Scientist: Here are the two sequences. The target is a Rap1a immunity protein domain-containing protein from Rhodobacterales: MAVTGLAICPQVSLAEGFTGKDFSAWPVESQDSFIQTSVTMAGVVLTQLQPEKSTCIDKWYIGEGRRAERDAYIRETIIAYSNFHPSGTLLAILVEACGSLK
The binder is a nanobody, numbered straight along its chain, and this starting design is the first baseline: QVQLQESGGGSVQAGGSLRLSCVASGSNFVIIEADWYRQAPGKQRELVAGITYGGNTNYGDFVKGRFTISRDNAKNTVYLQMDSLKPEDTAVYYCAALIMEEGRGVNDYWGHGTQVTVSS

Folding the sequences together gives this model.
């Protein structure tokens, strides 16, 4: 029988969550886009709340030509924390680099 | 869910020392950042010290080198060593932590507080 039951969101992915394991299965270009977009969003949000931290993130991520090094470190760390949400792992990295973002 | 439990509070004479502990318990979590706050009666809560996963620390200005925050990641425990205590340090001390958890993302957790009383 070839009946494909179209379950409209049969997988409540929110319960299982997006993880480093899921991230690791993405094409490298998608991994790169996630990292860049996520760091950029953190900087944008912080411009209004803690501008000095936004400046720190920009310097850390792009400064002194270190973008490729930072991308590799973020990617490797997200993959190492395979059971955790990549945004949480990224937040931990930014807090380590620039101090509390609260 | 993660729970934070403080211990080590109590009464001490001025000039004395206390060591506070905050134990995080739960399954599959990482403490991104942990902090000690304090609140004295009639005053606003203030940051005492903070520590990141990798051990970078920061302190409130009033600490002036008297307190040291540290952490043992293997035991999921954060410490506050409090030396040269003054009556002005009398307060309820709270442990707070930003924690990422498997299945729950990132959340902010608070302990119930422990009383520190410093007598003249």
């Amino acid at each position: 029988m070839a009946v494909t039951g179209l379950a409209i969101c049969p997988q409540v992915s929110l319960a299982e969550g997006f993880t480093g394991k899921d991230f690791s299965a993405w094409p490298v270009e998608s991994q790169d886009s996630f990292i860049q977009t996520s760091v950029t969003m953190a900087g944008v949000v912080l411009t209004q709340l803690q501008p000095e931290k936004s400046t720190c993130i920009d310097k850390w991520y792009i400064g002194e030509g270190r973008r490729a090094e930072r991308d590799a470190y973020i990617r490797e760390t997200i993959i190492a924390y395979s059971n955790f949400h990549p945004s949480g792992t990224l937040l931990a990295i930014l807090v380590e680099a620039c101090g509390s973002l609260k | 869910q993660v729970q934070l439990q403080e211990s080590g509070g109590g009464s001490v004479q001025a000039g004395g020392s206390l060591r506070l502990s905050c134990v995080a318990s739960g399954s599959n979590f990482v403490i991104i950042e942990a902090d000690w706050y304090r609140q004295a009666p009639g005053k606003q809560r203030e940051l005492v010290a903070g520590i990141t996963y990798g051990g970078n620390t920061n302190y409130g200005d009033f600490v002036k080198g008297r307190f040291t925050i540290s952490r043992d990641n293997a035991k999921n425990t954060v410490y506050l060593q409090m030396d040269s205590l003054k009556p002005e340090d009398t307060a309820v001390y709270y442990c707070a932590a930003l924690i990422m958890e498997e299945g729950r993302g990132v959340n902010d957790y608070w302990g119930h507080g422990t009383q520190v009383t410093v007598s003249s």
Where does it sit?

Colleague: On a patch made of target helix residues, including Y73, L91, A92, V95 and E96, and loop residues such as N83, F84, S100 and K102. The binder's D35 (CDR1) and D108 (CDR3) both form salt bridges with the target's K102. Its CDR2 hydrogen-bonds to the target's E96, and M100 in CDR3 packs against F84, G88 and T89.

Scientist: How solid is that picture?

Colleague: It's all computed, not measured. A structure prediction model builds each complex, and each verdict on binding reflects how that model scored the interface. Whether any of these designs really binds is unknown.

Scientist: First trial: D35Y in CDR1 with M100S in CDR3. Does this variant bind the target less well than the baseline?

Colleague: Yes, far less well, by prediction, so the baseline stays. D35 had its salt bridge with the target's K102, and M100 its packing on F84, G88 and T89. The model can't place the variant with any confidence, so there are no new contacts to read. Tyrosine lacks aspartate's charge and serine is small and polar, so both changes probably hurt, but the trial can't divide the blame.

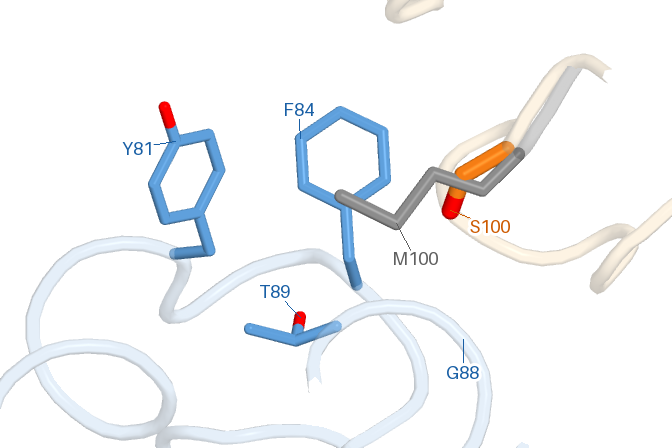
M100S in close-up, laid onto the earlier design's pose, with the old side chain gray, the new one orange and the target's Y81, F84, G88 and T89 blue. Dashes in these pictures mark polar contacts in a single prediction; some don't hold up in repeat predictions, and the text doesn't count them.

Scientist: Now T52S in CDR2, with L98F and D108N in CDR3. Harmful or helpful?

Colleague: Harmful, apparently, and by a large predicted margin; the baseline stays. S52 keeps the hydrogen bond to the target's E96 but loses the packing on V95. F98 now packs on K102, which L98 only brushed. N108 merely grazes K102, where D108 had a salt bridge. Losing that negative charge beside a lysine is a likely factor, though three mutations came together.

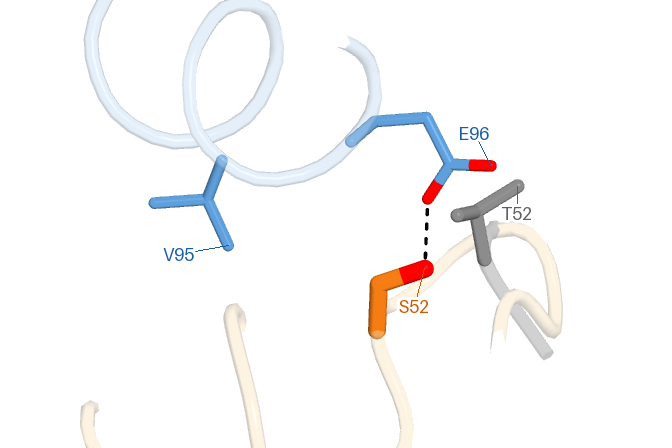
T52S in close-up, with the target's V95 and E96.

Scientist: V30Y in CDR1, on its own. Is the interaction with the target likely to be reinforced?

Colleague: No, likely undermined; it's predicted to be plainly worse, and V30 stays. Yet the contacts grow: V30 packs only on the target's F84, while Y30 packs on Y81, F84 and A92. Nothing in that list explains the drop.

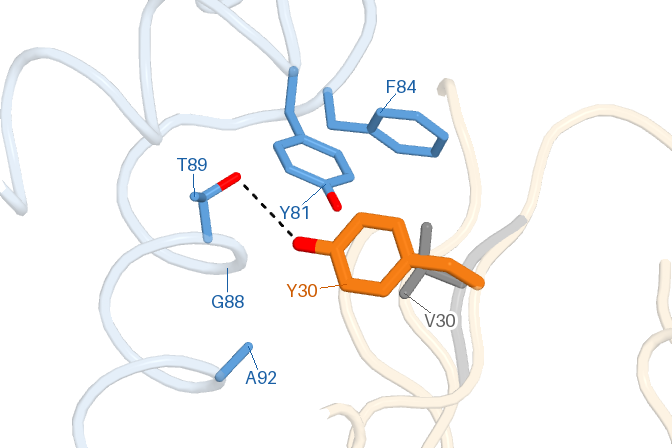
V30Y in close-up, with the target's Y81, F84, G88, T89 and A92.

Scientist: What about V30N in CDR1 plus N56D in CDR2? If it were built, would it beat the baseline?

Colleague: Probably not; the prediction has it falling short, so neither mutation is kept. N30 only skims Y81 and F84, a polar side chain where valine packed on F84. N56 hydrogen-bonded to the target's E96, both side chain and backbone, and D56 loses that. Aspartate near a glutamate puts two negative charges close together, which plausibly hurts, but the two mutations aren't separated.

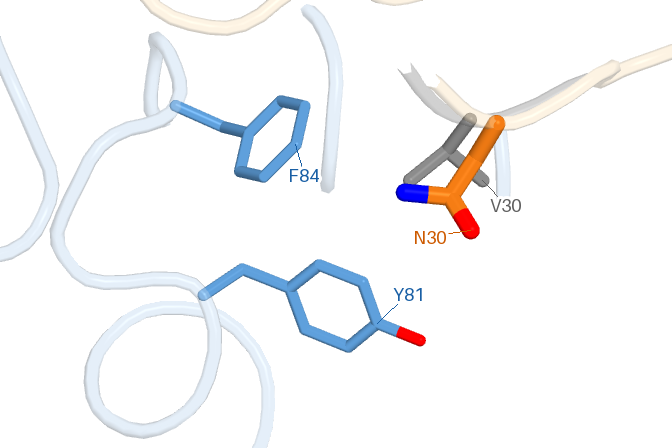
V30N in close-up, with the target's Y81 and F84.

Scientist: G54K in CDR2, alone. Does the variant still hold onto the target as well as before?

Colleague: Yes, and better, according to the model, so K54 joins the baseline. G54 offered the target's E96 only a backbone hydrogen bond. K54 keeps that, packs on E96 and adds a hydrogen bond to Y73. A long, positive side chain probably suits a spot beside a glutamate. Nearby, Y53 gains a backbone hydrogen bond to E96, while N56 loses its bond to E96's backbone.

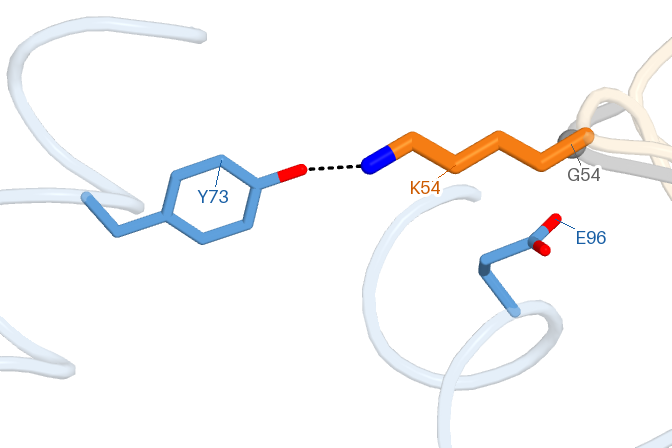
G54K in close-up, with the target's Y73 and E96.

Scientist: On that new baseline, V30Y returns, with N56R in CDR2 and G103Y in CDR3. Does it bind less well?

Colleague: No, about equally well, as modelled, and the baseline is unchanged. Y30 packs on Y81 and F84, just as V30 does here. R56 trades a hydrogen bond to E96 for one to the backbone of the target's A97, and packs on C98 and G99. Y103 packs on E16, T19 and N83 and hydrogen-bonds with N83, where G103 barely met it. Those extra contacts bring no predicted gain, and the contacts don't say why.

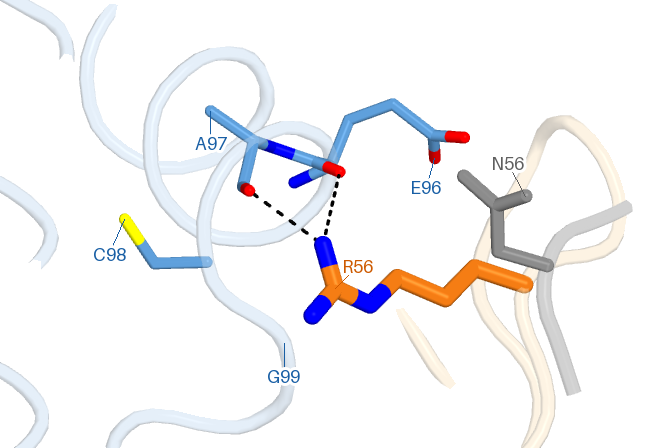
N56R in close-up, with the target's E96, A97, C98 and G99.

Scientist: N56R again, this time with its CDR2 neighbor Y53G. Harmful or helpful?

Colleague: Helpful, apparently: a plain predicted improvement, so G53 and R56 both carry forward. Y53's listed contact was a backbone hydrogen bond to the target's E96, and G53 still makes it, so the tyrosine side chain was probably contributing little. R56 again bonds to A97's backbone and packs on C98 and G99. In CDR3, E102 gains a hydrogen bond to N83. Which mutation earns the gain isn't isolated.

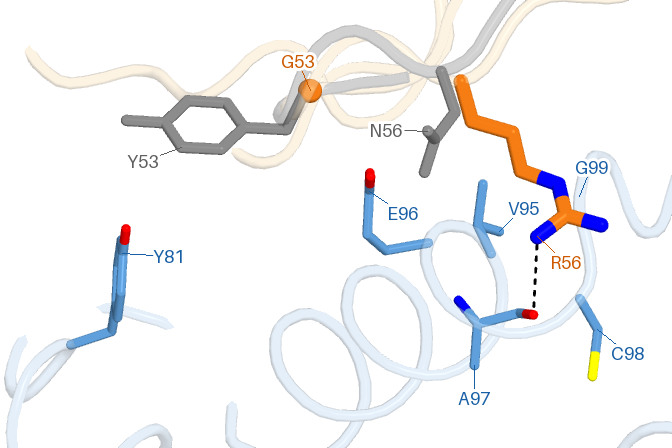
N56R and Y53G in close-up, with the target's Y81, V95, E96, A97, C98 and G99.

Scientist: E33D in CDR1 and L98Y in CDR3. Is the interaction likely to be reinforced?

Colleague: No, likely undermined, and badly; the baseline stands. E33 hydrogen-bonds to the target's S100 and packs on it. The shorter D33 gives that up for a salt bridge with K102 and packing on V95. Y98 packs on K102, and D108 loses its own salt bridge there. So one charge pair seems to replace another, with the S100 contact lost as well. The two mutations can't be told apart.

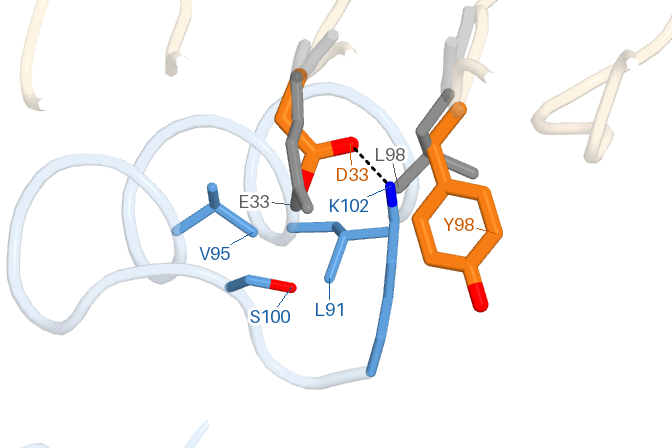
E33D and L98Y in close-up, with the target's L91, V95, S100 and K102.

Scientist: I32V and D35Q, both in CDR1. Would that variant beat the baseline?

Colleague: Probably not; it's expected to fall short, so I32 and D35 remain. V32 still packs on the target's A92 and V95, as I32 does. Q35 packs on K102 and hydrogen-bonds to it, but the salt bridge is gone. Glutamine has no charge to offer a lysine, which is the likelier weakness, though the mutations were paired.

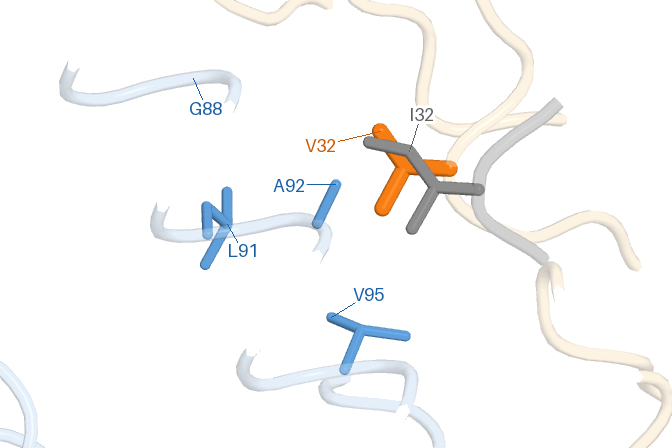
I32V in close-up, with the target's G88, L91, A92 and V95.

Scientist: K54S, a single mutation in CDR2. Does it still hold on as well?

Colleague: No, less well, in the model's view, so K54 stays. S54 keeps the backbone hydrogen bond to the target's E96 and adds another to that residue, but loses the bond to Y73 and the packing on E96. Serine is short and uncharged, so it probably can't replace what the lysine's length and charge provide.

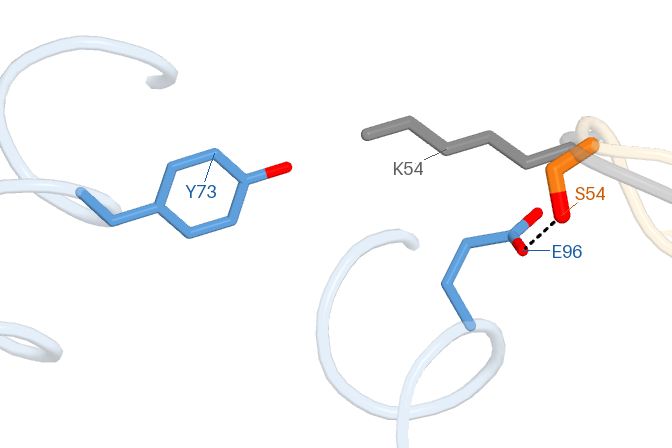
K54S in close-up, with the target's Y73 and E96.

Scientist: D108E in CDR3, alone. Does it bind less well?

Colleague: No, the prediction puts it level, and the baseline keeps D108. Either residue forms the salt bridge with the target's K102. Both carry a negative charge, so the extra length seems to matter little here.

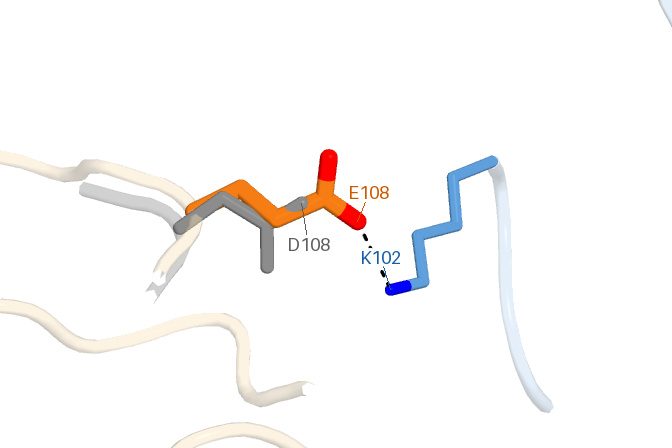
D108E in close-up, with the target's K102.

Scientist: E33N in CDR1 with G55S in CDR2. Harmful or helpful?

Colleague: Harmful, apparently, by a plain predicted margin; neither is adopted. E33 hydrogen-bonds to the target's S100 and packs on it, while N33 just brushes S100 and V95. G55 hardly met E96, and S55 has no steady contact at all. The shorter side chain at 33 is the likelier cause, but G55S came with it.

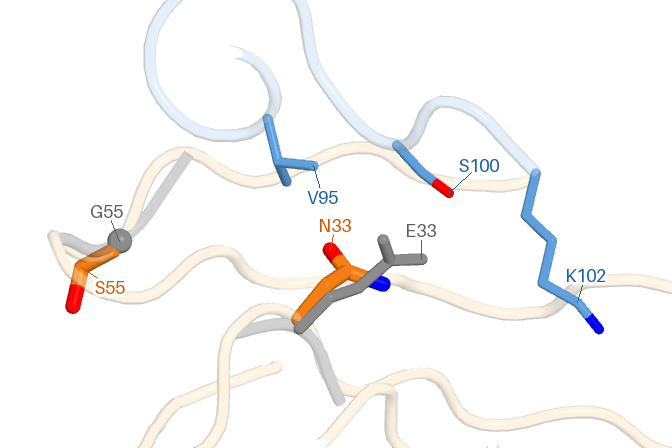
E33N and G55S in close-up, with the target's V95, S100 and K102.

Scientist: V30Y by itself once more, now on the current baseline. Is the interaction likely to be reinforced?

Colleague: No, likely left as is, so V30 stays. V30 packs on the target's Y81 and F84; Y30 only skims them, along with A92 and E96. R56 picks up a hydrogen bond to E96's backbone, which may offset the looser fit. On the starting design the same mutation was predicted to be worse, so its effect depends on the background.

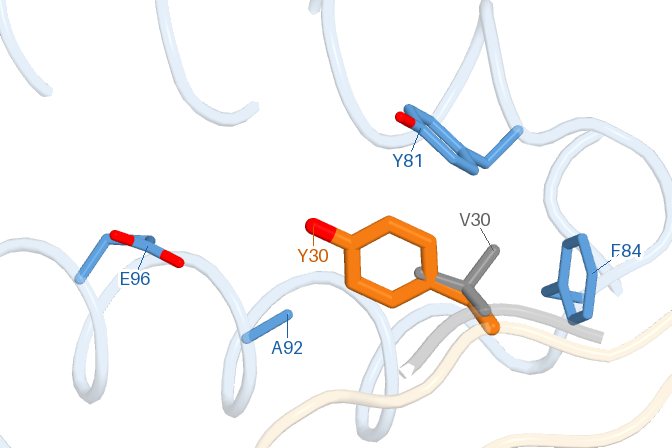
V30Y in close-up, with the target's Y81, F84, A92 and E96.

Scientist: Two neighbors in CDR3: E101V and E102L. Would that variant beat the baseline?

Colleague: Probably not; it's predicted to fall far short, and both glutamates stay. Residue 101 barely meets the target's F84 either way. E102 packs on N83 and hydrogen-bonds to it, while L102 only packs. Leucine's side chain can't hydrogen-bond, so a polar partner is left unsatisfied. That points to 102, without proving it.

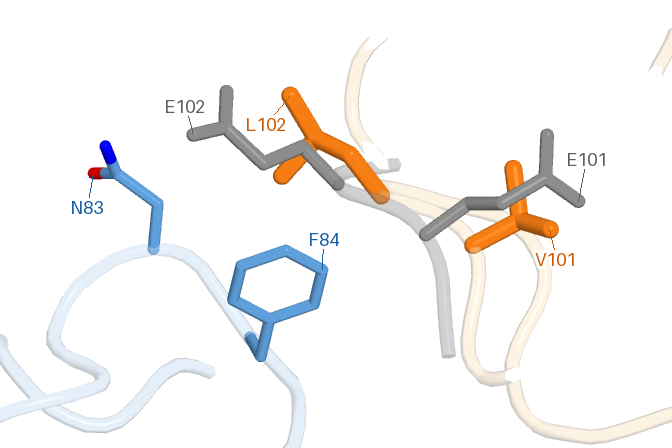
E102L and E101V in close-up, with the target's N83 and F84.

Scientist: N28I in CDR1 with D108Y in CDR3. Does it hold on as well as before?

Colleague: Yes, just as well, by the model's reckoning, and the baseline doesn't change. Residue 28 only grazes the target's F84, before and after. Y108 loses the salt bridge with K102 but packs on it instead. A broad aromatic ring against the lysine may make up for the missing charge.

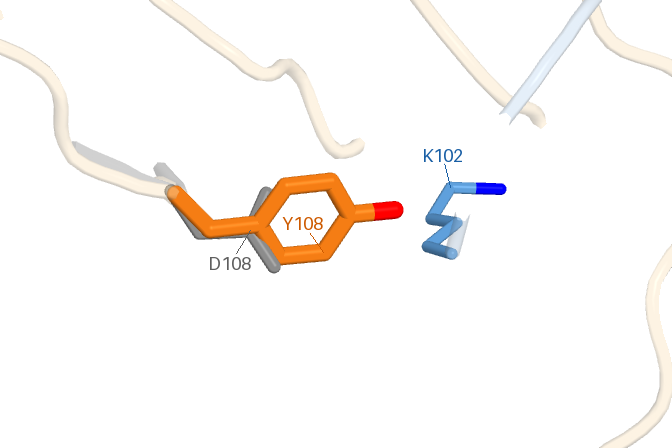
D108Y in close-up, with the target's K102.

Scientist: Three in CDR3: M100R, E102R and D108G. Does this one bind less well?

Colleague: Yes, far less well, as predicted, so all three are dropped. The baseline has M100 packed on the target's F84, G88 and T89, E102 bonded to N83, and D108 bridged to K102. The model finds no reliable placement for the variant, so its contacts can't be read. Putting a charged arginine where methionine packs is a probable problem, but the three effects can't be separated.

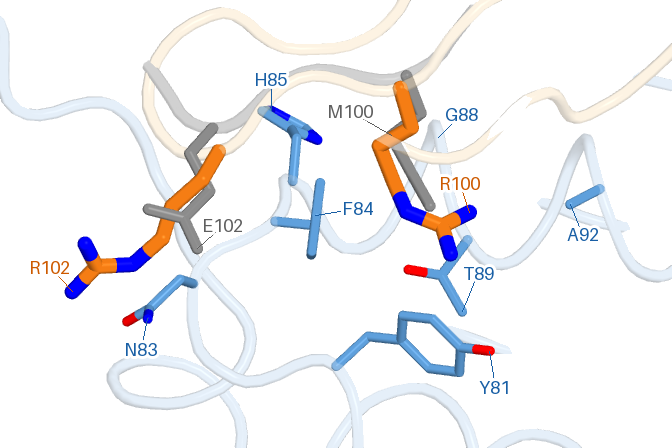
M100R and E102R in close-up, laid onto the earlier design's pose, with the target's Y81, N83, F84, H85, G88, T89 and A92.

Scientist: G103Y, R104E and D108E, all in CDR3. Harmful or helpful?

Colleague: Helpful, apparently, a plain predicted gain, and all three enter the baseline. G103 barely met the target's N83. Y103 packs on N83 and T19, and hydrogen-bonds with N83, including backbone to backbone. E104 only brushes H85, and E108 keeps the salt bridge with K102. D108E alone came out level, so the gain probably involves G103Y, R104E or both. G103Y brought no gain in its earlier combination, so it can't take sole credit.

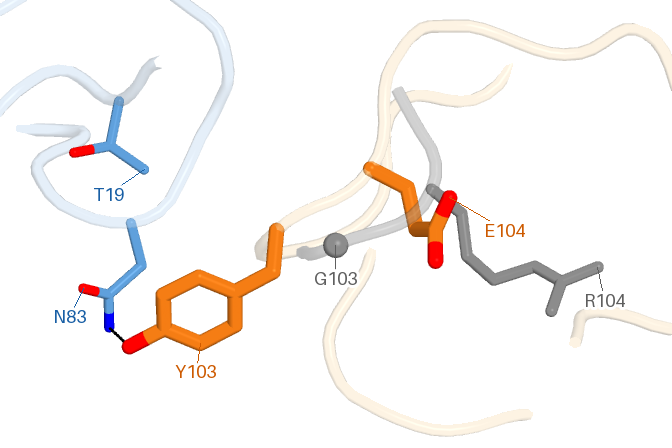
G103Y and R104E in close-up, with the target's T19 and N83.

Scientist: So which design is the overall best?

Colleague: This one, carrying Y53G, G54K, N56R, G103Y, R104E and D108E: QVQLQESGGGSVQAGGSLRLSCVASGSNFVIIEADWYRQAPGKQRELVAGITGKGRTNYGDFVKGRFTISRDNAKNTVYLQMDSLKPEDTAVYYCAALIMEEYEGVNEYWGHGTQVTVSS
It's predicted to bind far better than the starting design, with a confidently modelled interface.

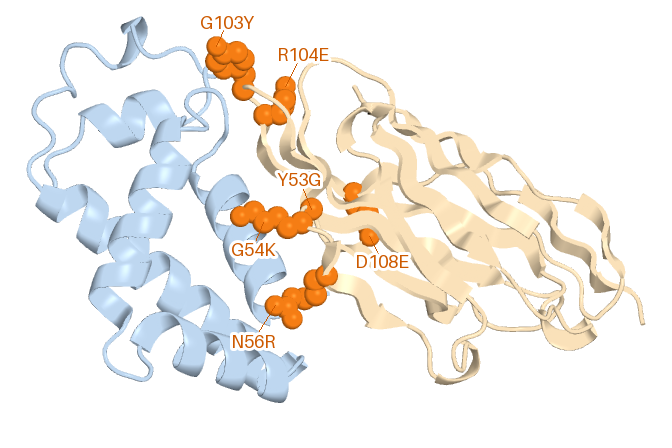
The whole final complex, target pale blue and binder pale orange, with the side chains that differ from the start as orange spheres.

Scientist: What does this target want from a binder, then?

Colleague: The predictions favor negative charge facing the target's K102. At 35, keep aspartate: tyrosine and glutamine both came in worse variants, though never alone. Position 108 is looser. Aspartate and glutamate tie, and tyrosine held level alongside N28I, but asparagine and glycine appeared only in much worse combinations.

Scientist: And around E96?

Colleague: A long, positive side chain at 54. That's the clearest lesson, since lysine beat both glycine and serine in single mutations. Arginine at 56 looks compatible, reaching backbone at the target's helix end, but its own benefit was never isolated. Glycine at 53 is acceptable in that company.

Scientist: The rest of CDR1 and CDR3?

Colleague: Keep glutamate at 33, by S100, and at 102, by N83; every replacement tried there came in a worse variant, always with other mutations. Keep M100 as a greasy contact for F84, G88 and T89, avoiding small polar or charged side chains, with the same caveat. Valine at 30 is enough, since tyrosine never helped. Tyrosine at 103 can engage N83 and T19, though its value seems to depend on what surrounds it. Above all, be wary of giving up charge at K102 or hydrogen bonds at S100 and N83 just to gain packing: more contacts didn't reliably mean stronger predicted binding.